Mutating a helical minibinder against an SCP2 domain-containing protein

The starting design was an 82-residue minibinder that met its target, an SCP2 domain-containing protein, through two helices. The first laid a long hydrophobic stretch against a mostly helical surface rich in methionine and leucine, and the second added flanking contacts and hydrogen bonds.

Target sequence: MATIQELTDKIKTAVGDDSGLGKSLKFDLKDAGVIHIDGGSVTNEDKPADLTMTLALDDLVAMGEGKLDPTMAVMTGKLKLSDMGVAMGLQPKMGALFAKLR

Starting binder sequence: NKKLKKKLKLVDAIIIAHLFVGMFIIIIKEIIKEKLKKADGGEKEELEEKLKKLDENYNKYMKQYKEYKKEFEELEAEEALN

Folding the sequences together gives this model.
């Protein structure tokens, strides 16, 4: 299973000089820690962000294994977004960042 | 319309969840492929099976993502009329 440091290192490589989001994004993986993305900075420091996505690392692993459906994670509150308006504005840019990973 | 805006926000969150898990799967596959370079025997077979399962889930989630993106665009157009 991947550690938060392994995830952070891969995200850092994908982000490069700038995430392209125009806002800061924090993945709050609960007990596992946080991944904070702001421009070209990717850290594990728990700092404020324009959008925080909260999801336990175990639930993320379960989704990758096909044991938890991402739609159900949203519907049951296992995945939470701090600001739905900011999230809607970031949706296309998050899609673009995802494309850089692939 | 309050119901329409609430549905739009829900579908947005679902799309974001699919993007995030897709990103996670890509990263985990990279980590597993690195481990495969050193693996043999039972460990190699086990890692290959994990990669196969991750590919299957990735393809399923990306198909769902495309469907939710279409729904989001339809809801957006409907909301613009109100």
């Amino acid at each position: 299973m991947a550690t938060i440091q392994e995830l952070t290192d891969k995200i850092k490589t994908a982000v490069g000089d700038d995430s392209g989001l125009g806002k800061s994004l924090k993945f709050d993986l609960k007990d596992a820690g946080v991944i904070h993305i702001d421009g070209g900075s990717v850290t594990n420091e728990d700092k404020p962000a324009d959008l925080t996505m909260t999801l336990a690392l175990d639930d993320l692993v379960a989704m990758g294994e096909g044991k938890l459906d991402p739609t159900m994670a949203v519907m049951t509150g296992k995945l939470k977004l701090s600001d739905m308006g900011v999230a809607m504005g970031l949706q296309p840019k998050m899609g673009a960042l995802f494309a850089k990973l692939r | 319309n309050k119901k329409l805006k609430k549905k739009l926000k829900l579908v947005d969150a679902i799309i974001i969840a699919h993007l995030f898990v897709g990103m996670f799967i890509i990263i985990i596959k990279e980590i597993i492929k690195e481990k495969l370079k050193k693996a043999d025997g039972g460990e190699k077979e086990e890692l290959e099976e994990k990669l196969k399962k991750l590919d299957e889930n990735y393809n399923k989630y990306m198909k769902q993502y495309k469907e939710y993106k279409k729904e989001f665009e339809e809801l957006e157009a409907e909301e613009a009329l109100n």

All structures and binding effects described here were computed, and none was measured. Mutations were always made in the binder, each time on the best design so far.

The first mutant combined K9T, F24L and K69A. Lys9 had touched target Met84, Phe24 had rested against target Leu7, Leu60 and Val61, and Lys69 had hydrogen-bonded to target Gln91. With these swapped in, the binder was predicted to bind much like the start, which was retained. Leu24 kept target Leu60 and reached target Phe27, while Thr9 only grazed Met84. Hydrogen bonds from binder positions 12 and 69 disappeared, perhaps offset by new packing from binder Ile16 and Ala17.

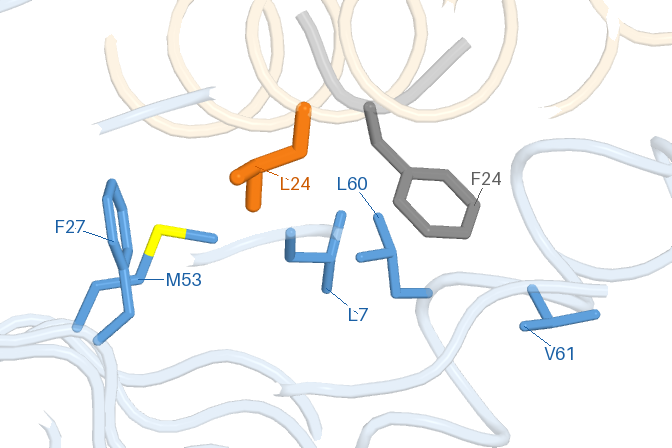
F24L, with the old side chain in gray, the new one in orange, and target Leu7, Phe27, Met53, Leu60 and Val61 in blue. Here and below, any dashes link polar atoms that lie close in one sampled model; a bond that most other predictions lack is treated as absent in the text.

I15V and H18Y changed residues that lay against target Gln91 and Pro70, respectively. The pair was computed to be binding-neutral and was not kept. Both contacts survived, and Tyr18 added hydrogen bonds to target Asp69 and Thr71. Such bonds may bring little when they merely replace bonds to water.

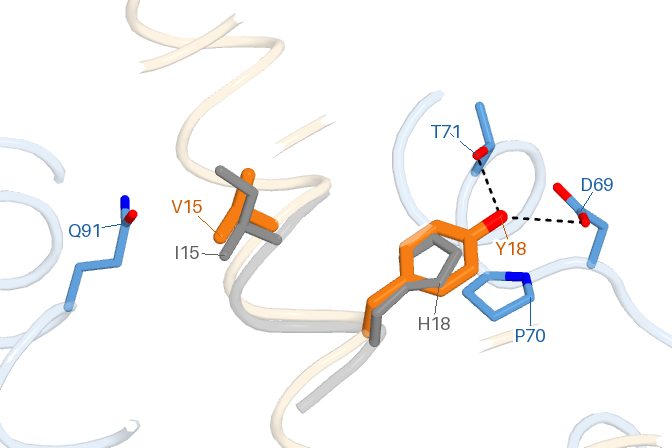
H18Y and I15V beside target Asp69, Pro70, Thr71 and Gln91.

Next came A17I, N57D and Y68L. Ala17 had brushed target Pro70, Val74 and Leu79, Asn57 had hydrogen-bonded to the backbone of target Gly64 and Glu65, and Tyr68 to target Thr71. If these mutations were made, binding was expected to be far poorer, so they were dropped. Ile17 pressed against the same neighbors plus target Leu81, and the hydrogen bonds from positions 57 and 68 vanished. Crowding at 17 or a negative charge beside target Glu65 could have been responsible, but neither was tested alone.

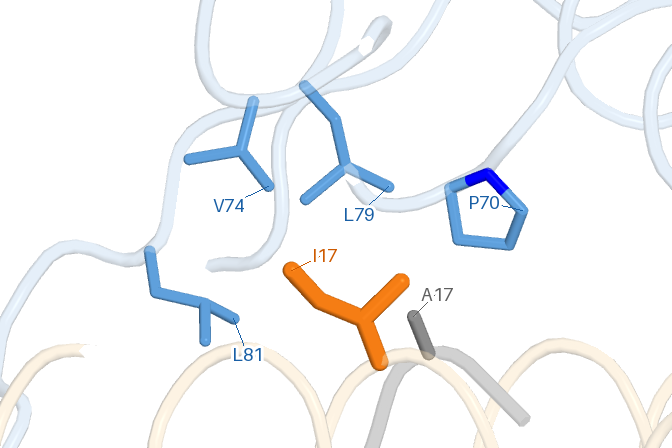
A17I among target Pro70, Val74, Leu79 and Leu81.

F24V and Y68K replaced the ring against target Leu7, Leu60 and Val61 and the tyrosine bonded to target Thr71. Relative to the start, they gave an equivalent binder in the prediction, and the start stayed. Val24 still reached Leu7 and Leu60, while Lys68 found no lasting partner. Neither the phenyl ring nor the Thr71 bond appeared essential.

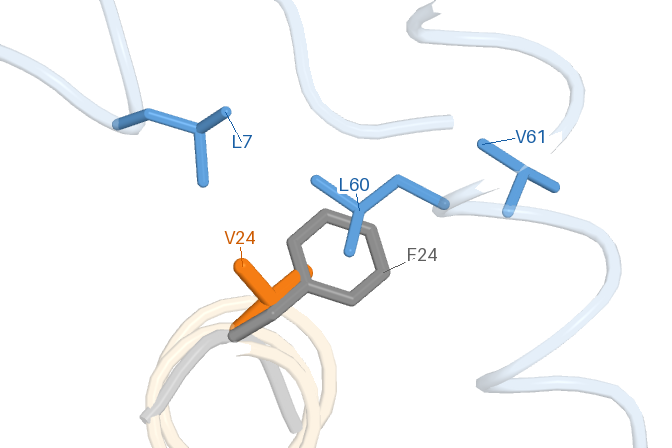
F24V facing target Leu7, Leu60 and Val61.

V21A and G22M altered adjacent residues in the first helix. Val21 had sat against target Met63 and Pro70, and Gly22 had just reached target Phe98. With both mutations, the modelled complex seemed more tightly bound, and this became the best design so far. Ala21 kept only Met63 and Met22 made no persistent contact, so the contacts did not explain the gain. Alanine and methionine favor helices more than valine and glycine do, which may have steadied the binder.

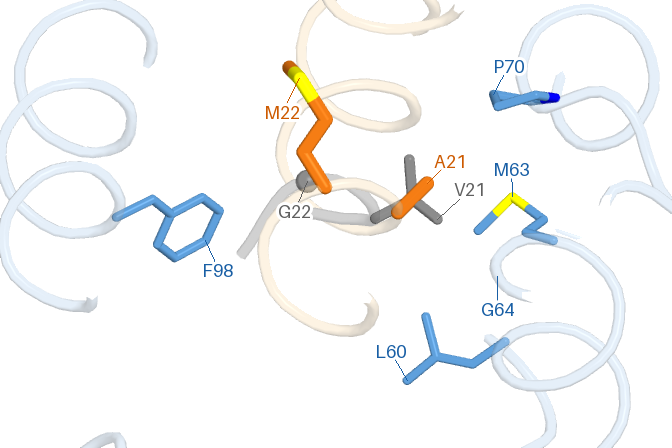
V21A and G22M with target Leu60, Met63, Gly64, Pro70 and Phe98.

D12H, M23R and I31G were then made on that design. Asp12 had touched target Met88 and hydrogen-bonded to target Gln91, Met23 had lain against target Phe98 and Leu101, and Ile31 against target Glu6. Predicted binding afterward was worse than that of the best design so far, and the mutant was discarded. His12 and Arg23 added hydrogen bonds to the target backbone at Ala87 and Phe98, but Gly31 lost contact. A charge among hydrophobic residues, or a flexible glycine within the helix, plausibly outweighed the new bonds.

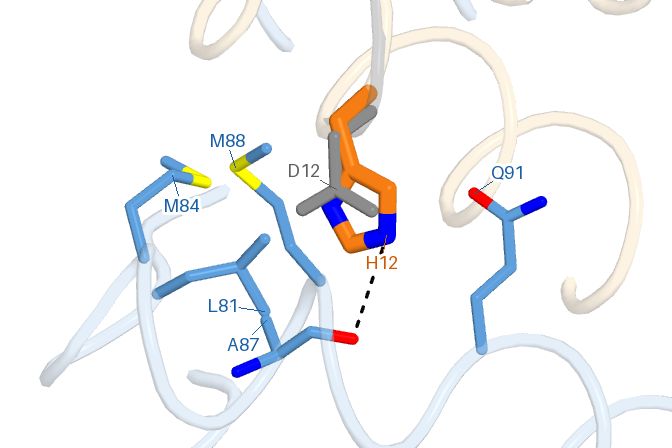
D12H near target Leu81, Met84, Ala87, Met88 and Gln91.

D12F and H18M replaced the same aspartate and the histidine resting on target Pro70. Swapping them in left computed binding about where it was, and neither was carried forward. Phe12 spread over target Met84, Ala87, Met88 and Gln91, and Met18 kept the proline contact. Broader packing may have compensated for the lost hydrogen bond to Gln91.

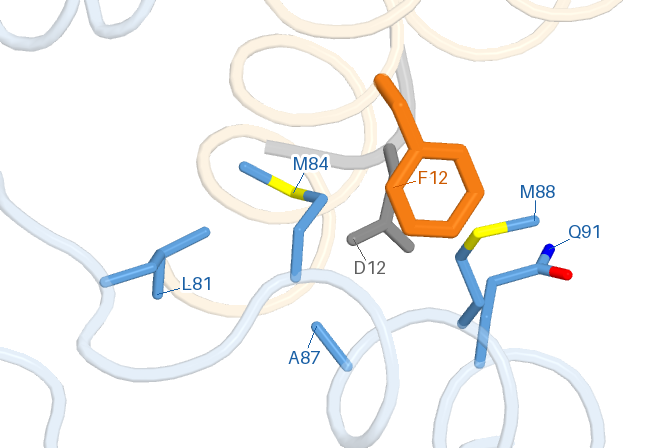
D12F near target Leu81, Met84, Ala87, Met88 and Gln91.

Another mutant paired H18L with E30Y. His18 had touched target Pro70, and Glu30 had formed a salt bridge with target Lys10. The pair was a large predicted loss for binding and was rejected. Both new residues touched the same partners, but the salt bridge was gone, and binder Leu19 came away from target Met94 and Gly95. Leaving Lys10 without an acidic partner, or shifting how the helix sat, may have contributed, though the mutations could not be separated.

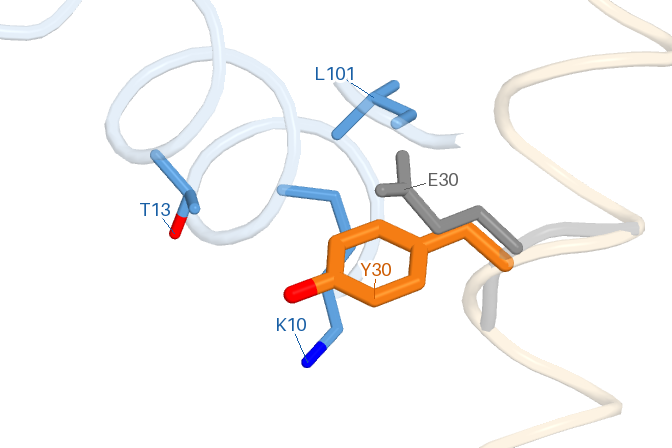
E30Y with target Lys10, Thr13 and Leu101, the old binder overlaid on the new pose.

L10Y and I15Q changed hydrophobic residues that met target Met75 and Gln91, respectively. If both were made, binding was predicted to be poorer, so they were set aside. Tyr10 stayed on Met75 and Gln15 hydrogen-bonded to Gln91, but binder Asp12 lost its own bond to that glutamine, and binder Lys9 left target Met84. The more polar pair may have traded one hydrogen bond for another while disturbing the packing.

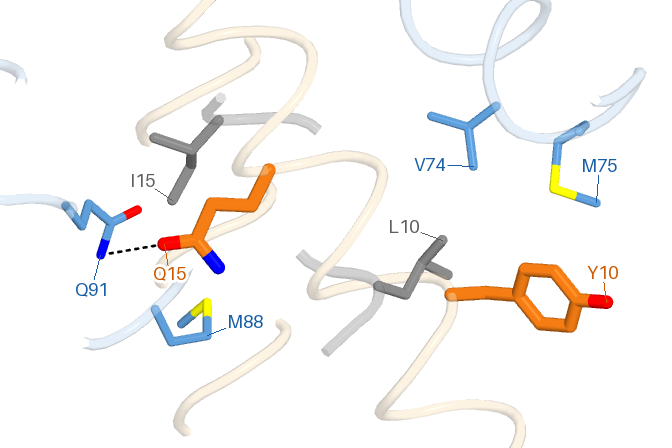
I15Q and L10Y with target Val74, Met75, Met88 and Gln91.

D12N, F20A and F24Y came together. Asp12 had engaged target Met88 and Gln91, Phe20 had reached target Phe27, Met53, Leu55 and Leu60, and Phe24 had touched target Leu7, Leu60, Val61 and Gly64. Relative to the best design so far, this mutant was predicted to be a better binder, and it took over that role.

Asn12 kept its partners and added a hydrogen bond to the backbone of target Ala87, which suits an amide because it can donate where a carboxylate cannot. Ala20 touched only target Met53. Tyr24 preserved the ring's contacts and hydrogen-bonded to the backbone of target Ala2. The new bonds may have helped, or less bulk at 20 may have let the helix settle, but no single mutation could be credited.

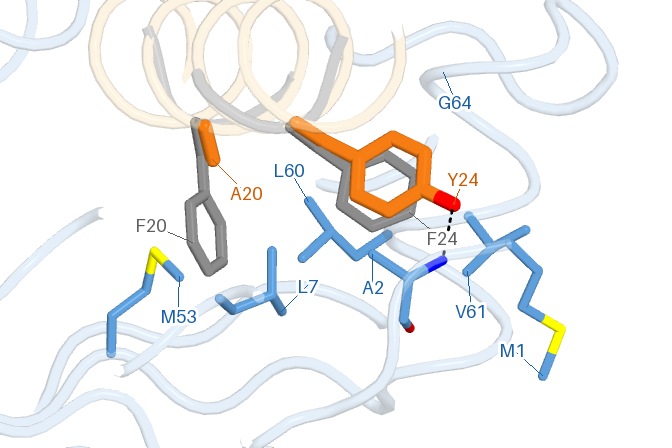
F24Y and F20A with target Met1, Ala2, Leu7, Met53, Leu60, Val61 and Gly64.

Y58G and K60R followed in the second helix, where Tyr58 had hydrogen-bonded to target Arg102 and Lys60 had no regular partner. With these mutations, the modelled complex seemed just as tightly bound, and they were not adopted. Gly58 lost contact, Arg60 skimmed target Gly66, and binder Tyr24 lost its bond to target Ala2. Binder Met22, Ile26 and Met62 now met target Phe98, possibly making up the difference.

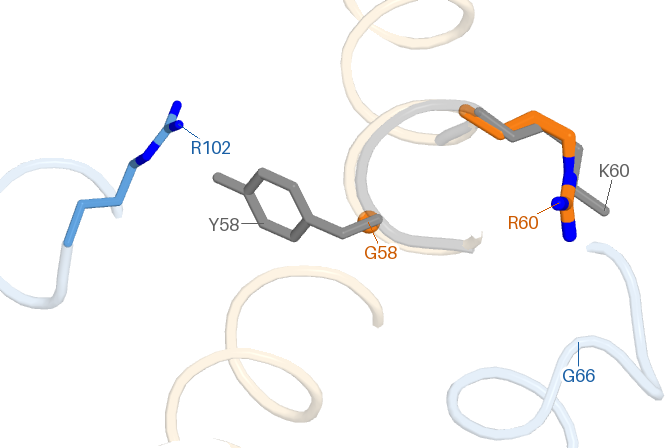
Y58G and K60R with target Gly66 and Arg102.

Y58G was also combined with I31L, changing the residues that met target Arg102 and Glu6. Computed binding was on par with that of the best design so far, which stood. Leu31 kept the Glu6 contact, while the bonds to target Arg102 and Ala2 were again lost, suggesting that neither was indispensable. Binder Glu34 gained a salt bridge with target Lys10.

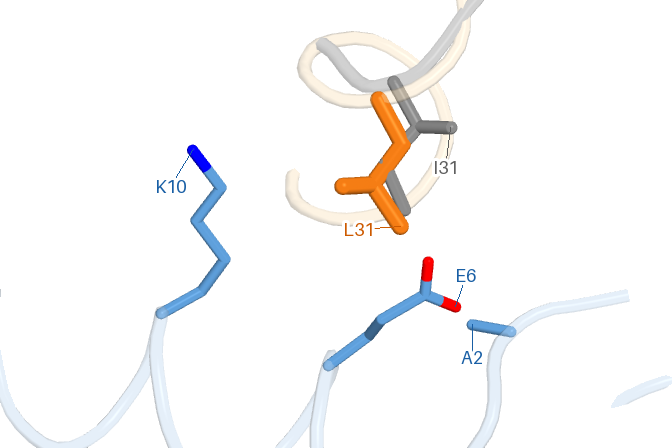
I31L beside target Ala2, Glu6 and Lys10.

L8I and I16L each exchanged a side chain for its isomer. Leu8 had grazed target Met88, and Ile16 had nestled among target Leu81, Ala87, Gln91 and Met94. With them swapped in, the binder ended up with similar predicted binding, and they were not kept. Ile8 met Met88 more fully, and Leu16 held all the old partners except Ala87. Branching appeared to matter little here.

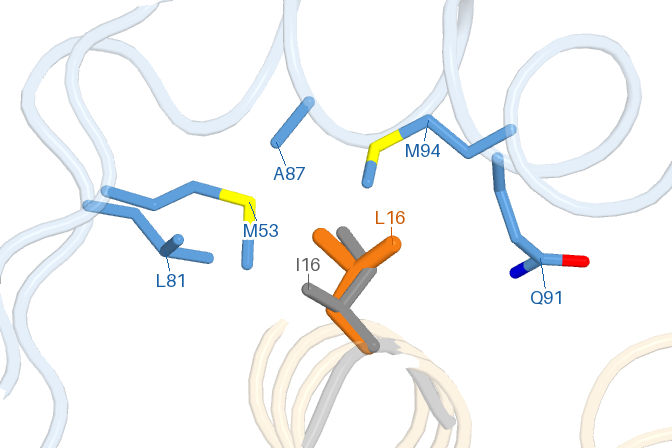
I16L among target Met53, Leu81, Ala87, Gln91 and Met94.

I16L was next paired with E30I, altering that same packed isoleucine and the glutamate bridged to target Lys10. The combination was predicted to be binding-neutral and was left out. Leu16 behaved as before, and Ile30 lay against Lys10 while binder Glu34 took over the salt bridge. That replacement, not seen in the E30Y mutant, might explain why losing Glu30 was tolerated here.

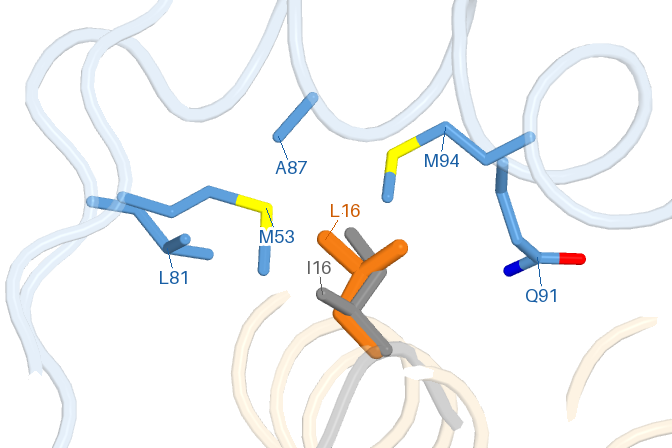
I16L in the mutant carrying E30I, with target Met53, Leu81, Ala87, Gln91 and Met94.

L8I, E30I and N57I were tried together. Leu8 had lightly touched target Met88, Glu30 had paired with target Lys10, and Asn57 had hydrogen-bonded to the backbone of target Gly64. If all were made, binding was expected to be comparable, so the design stayed unchanged. Ile8 met Met88, binder Glu34 again bridged to Lys10, and Ile57 lay against target Glu65 and Gly66. The hydrogen bond at 57 thus seemed replaceable, so its loss alone probably did not account for the earlier N57D mutant's result.

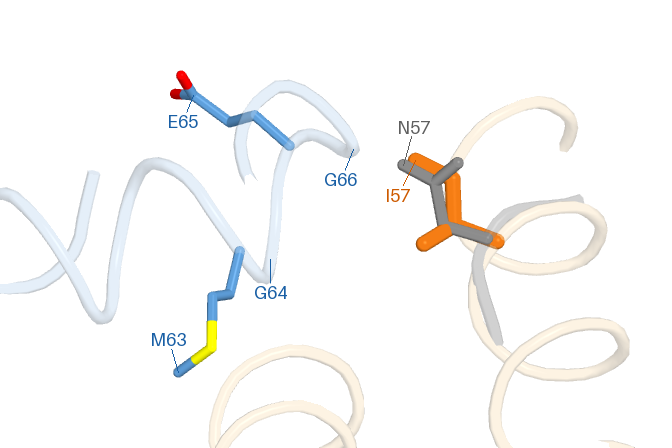
N57I alongside target Met63, Gly64, Glu65 and Gly66.

K5R and K53E changed lysines that had no consistent contact with the target. Relative to the best design so far, they made an equivalent binder by prediction and were not retained. Arg5 only brushed target Met88 and Glu53 stayed clear of the target, so both positions were probably too peripheral to matter much.

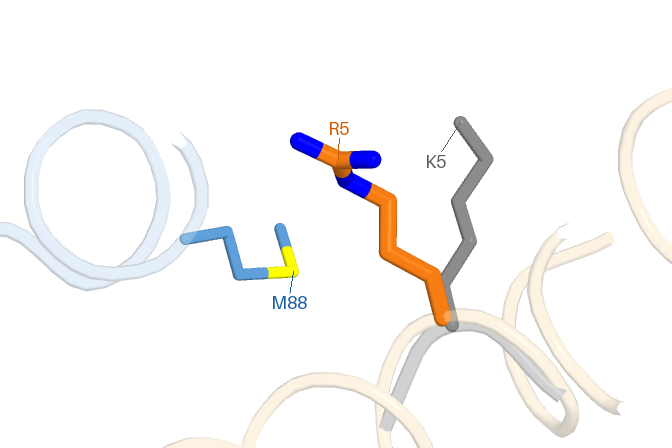
K5R near target Met88.

The best design overall carried V21A and G22M together with D12N, F20A and F24Y, and it was predicted to bind far better than the start.

Final binder sequence: NKKLKKKLKLVNAIIIAHLAAMMYIIIIKEIIKEKLKKADGGEKEELEEKLKKLDENYNKYMKQYKEYKKEFEELEAEEALN

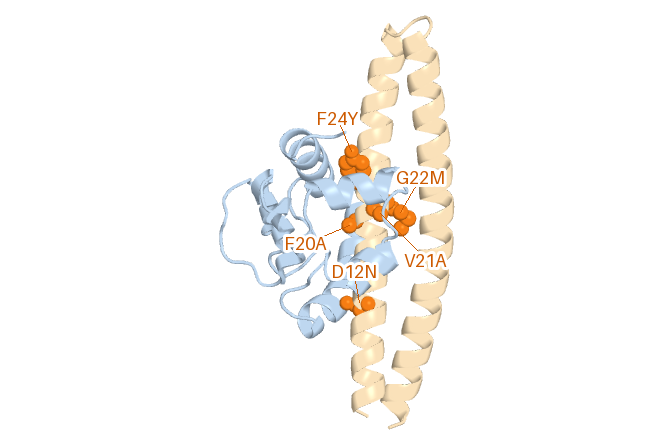
The whole final complex, with the target in pale blue, the binder in pale orange and side chains that differ from the start as orange spheres.

The predictions favored an interface carried by a largely hydrophobic first helix. Binder Leu10 and Ile14 covered target Met75 and Val74, isoleucine or leucine at 16 met target Leu81 and Met94, and binder Leu19, Met23 and Ile27 lay along target Phe98, Leu101 and Leu7. The preferred middle of the helix had small alanines at 17, 20 and 21, followed by methionine at 22. On either side, the best combination placed asparagine at 12, by target Ala87 and Gln91, and tyrosine at 24, by target Leu7 and Leu60, although both positions accepted other side chains. In the second helix, Tyr61 lay against target Met63 and Pro70 but was never varied, while the hydrogen bonds from 57, 58, 68 and 69 appeared dispensable.

The predictions also favored keeping an acidic partner for target Lys10, from either binder position 30 or 34. They disfavored mutants with bulk at 17 and aspartate at 57, arginine at 23 and glycine at 31, leucine at 18 and tyrosine at 30, or more polar residues at 10 and 15. Each of these warnings came from mutations made in combination, so none could be pinned on a single residue.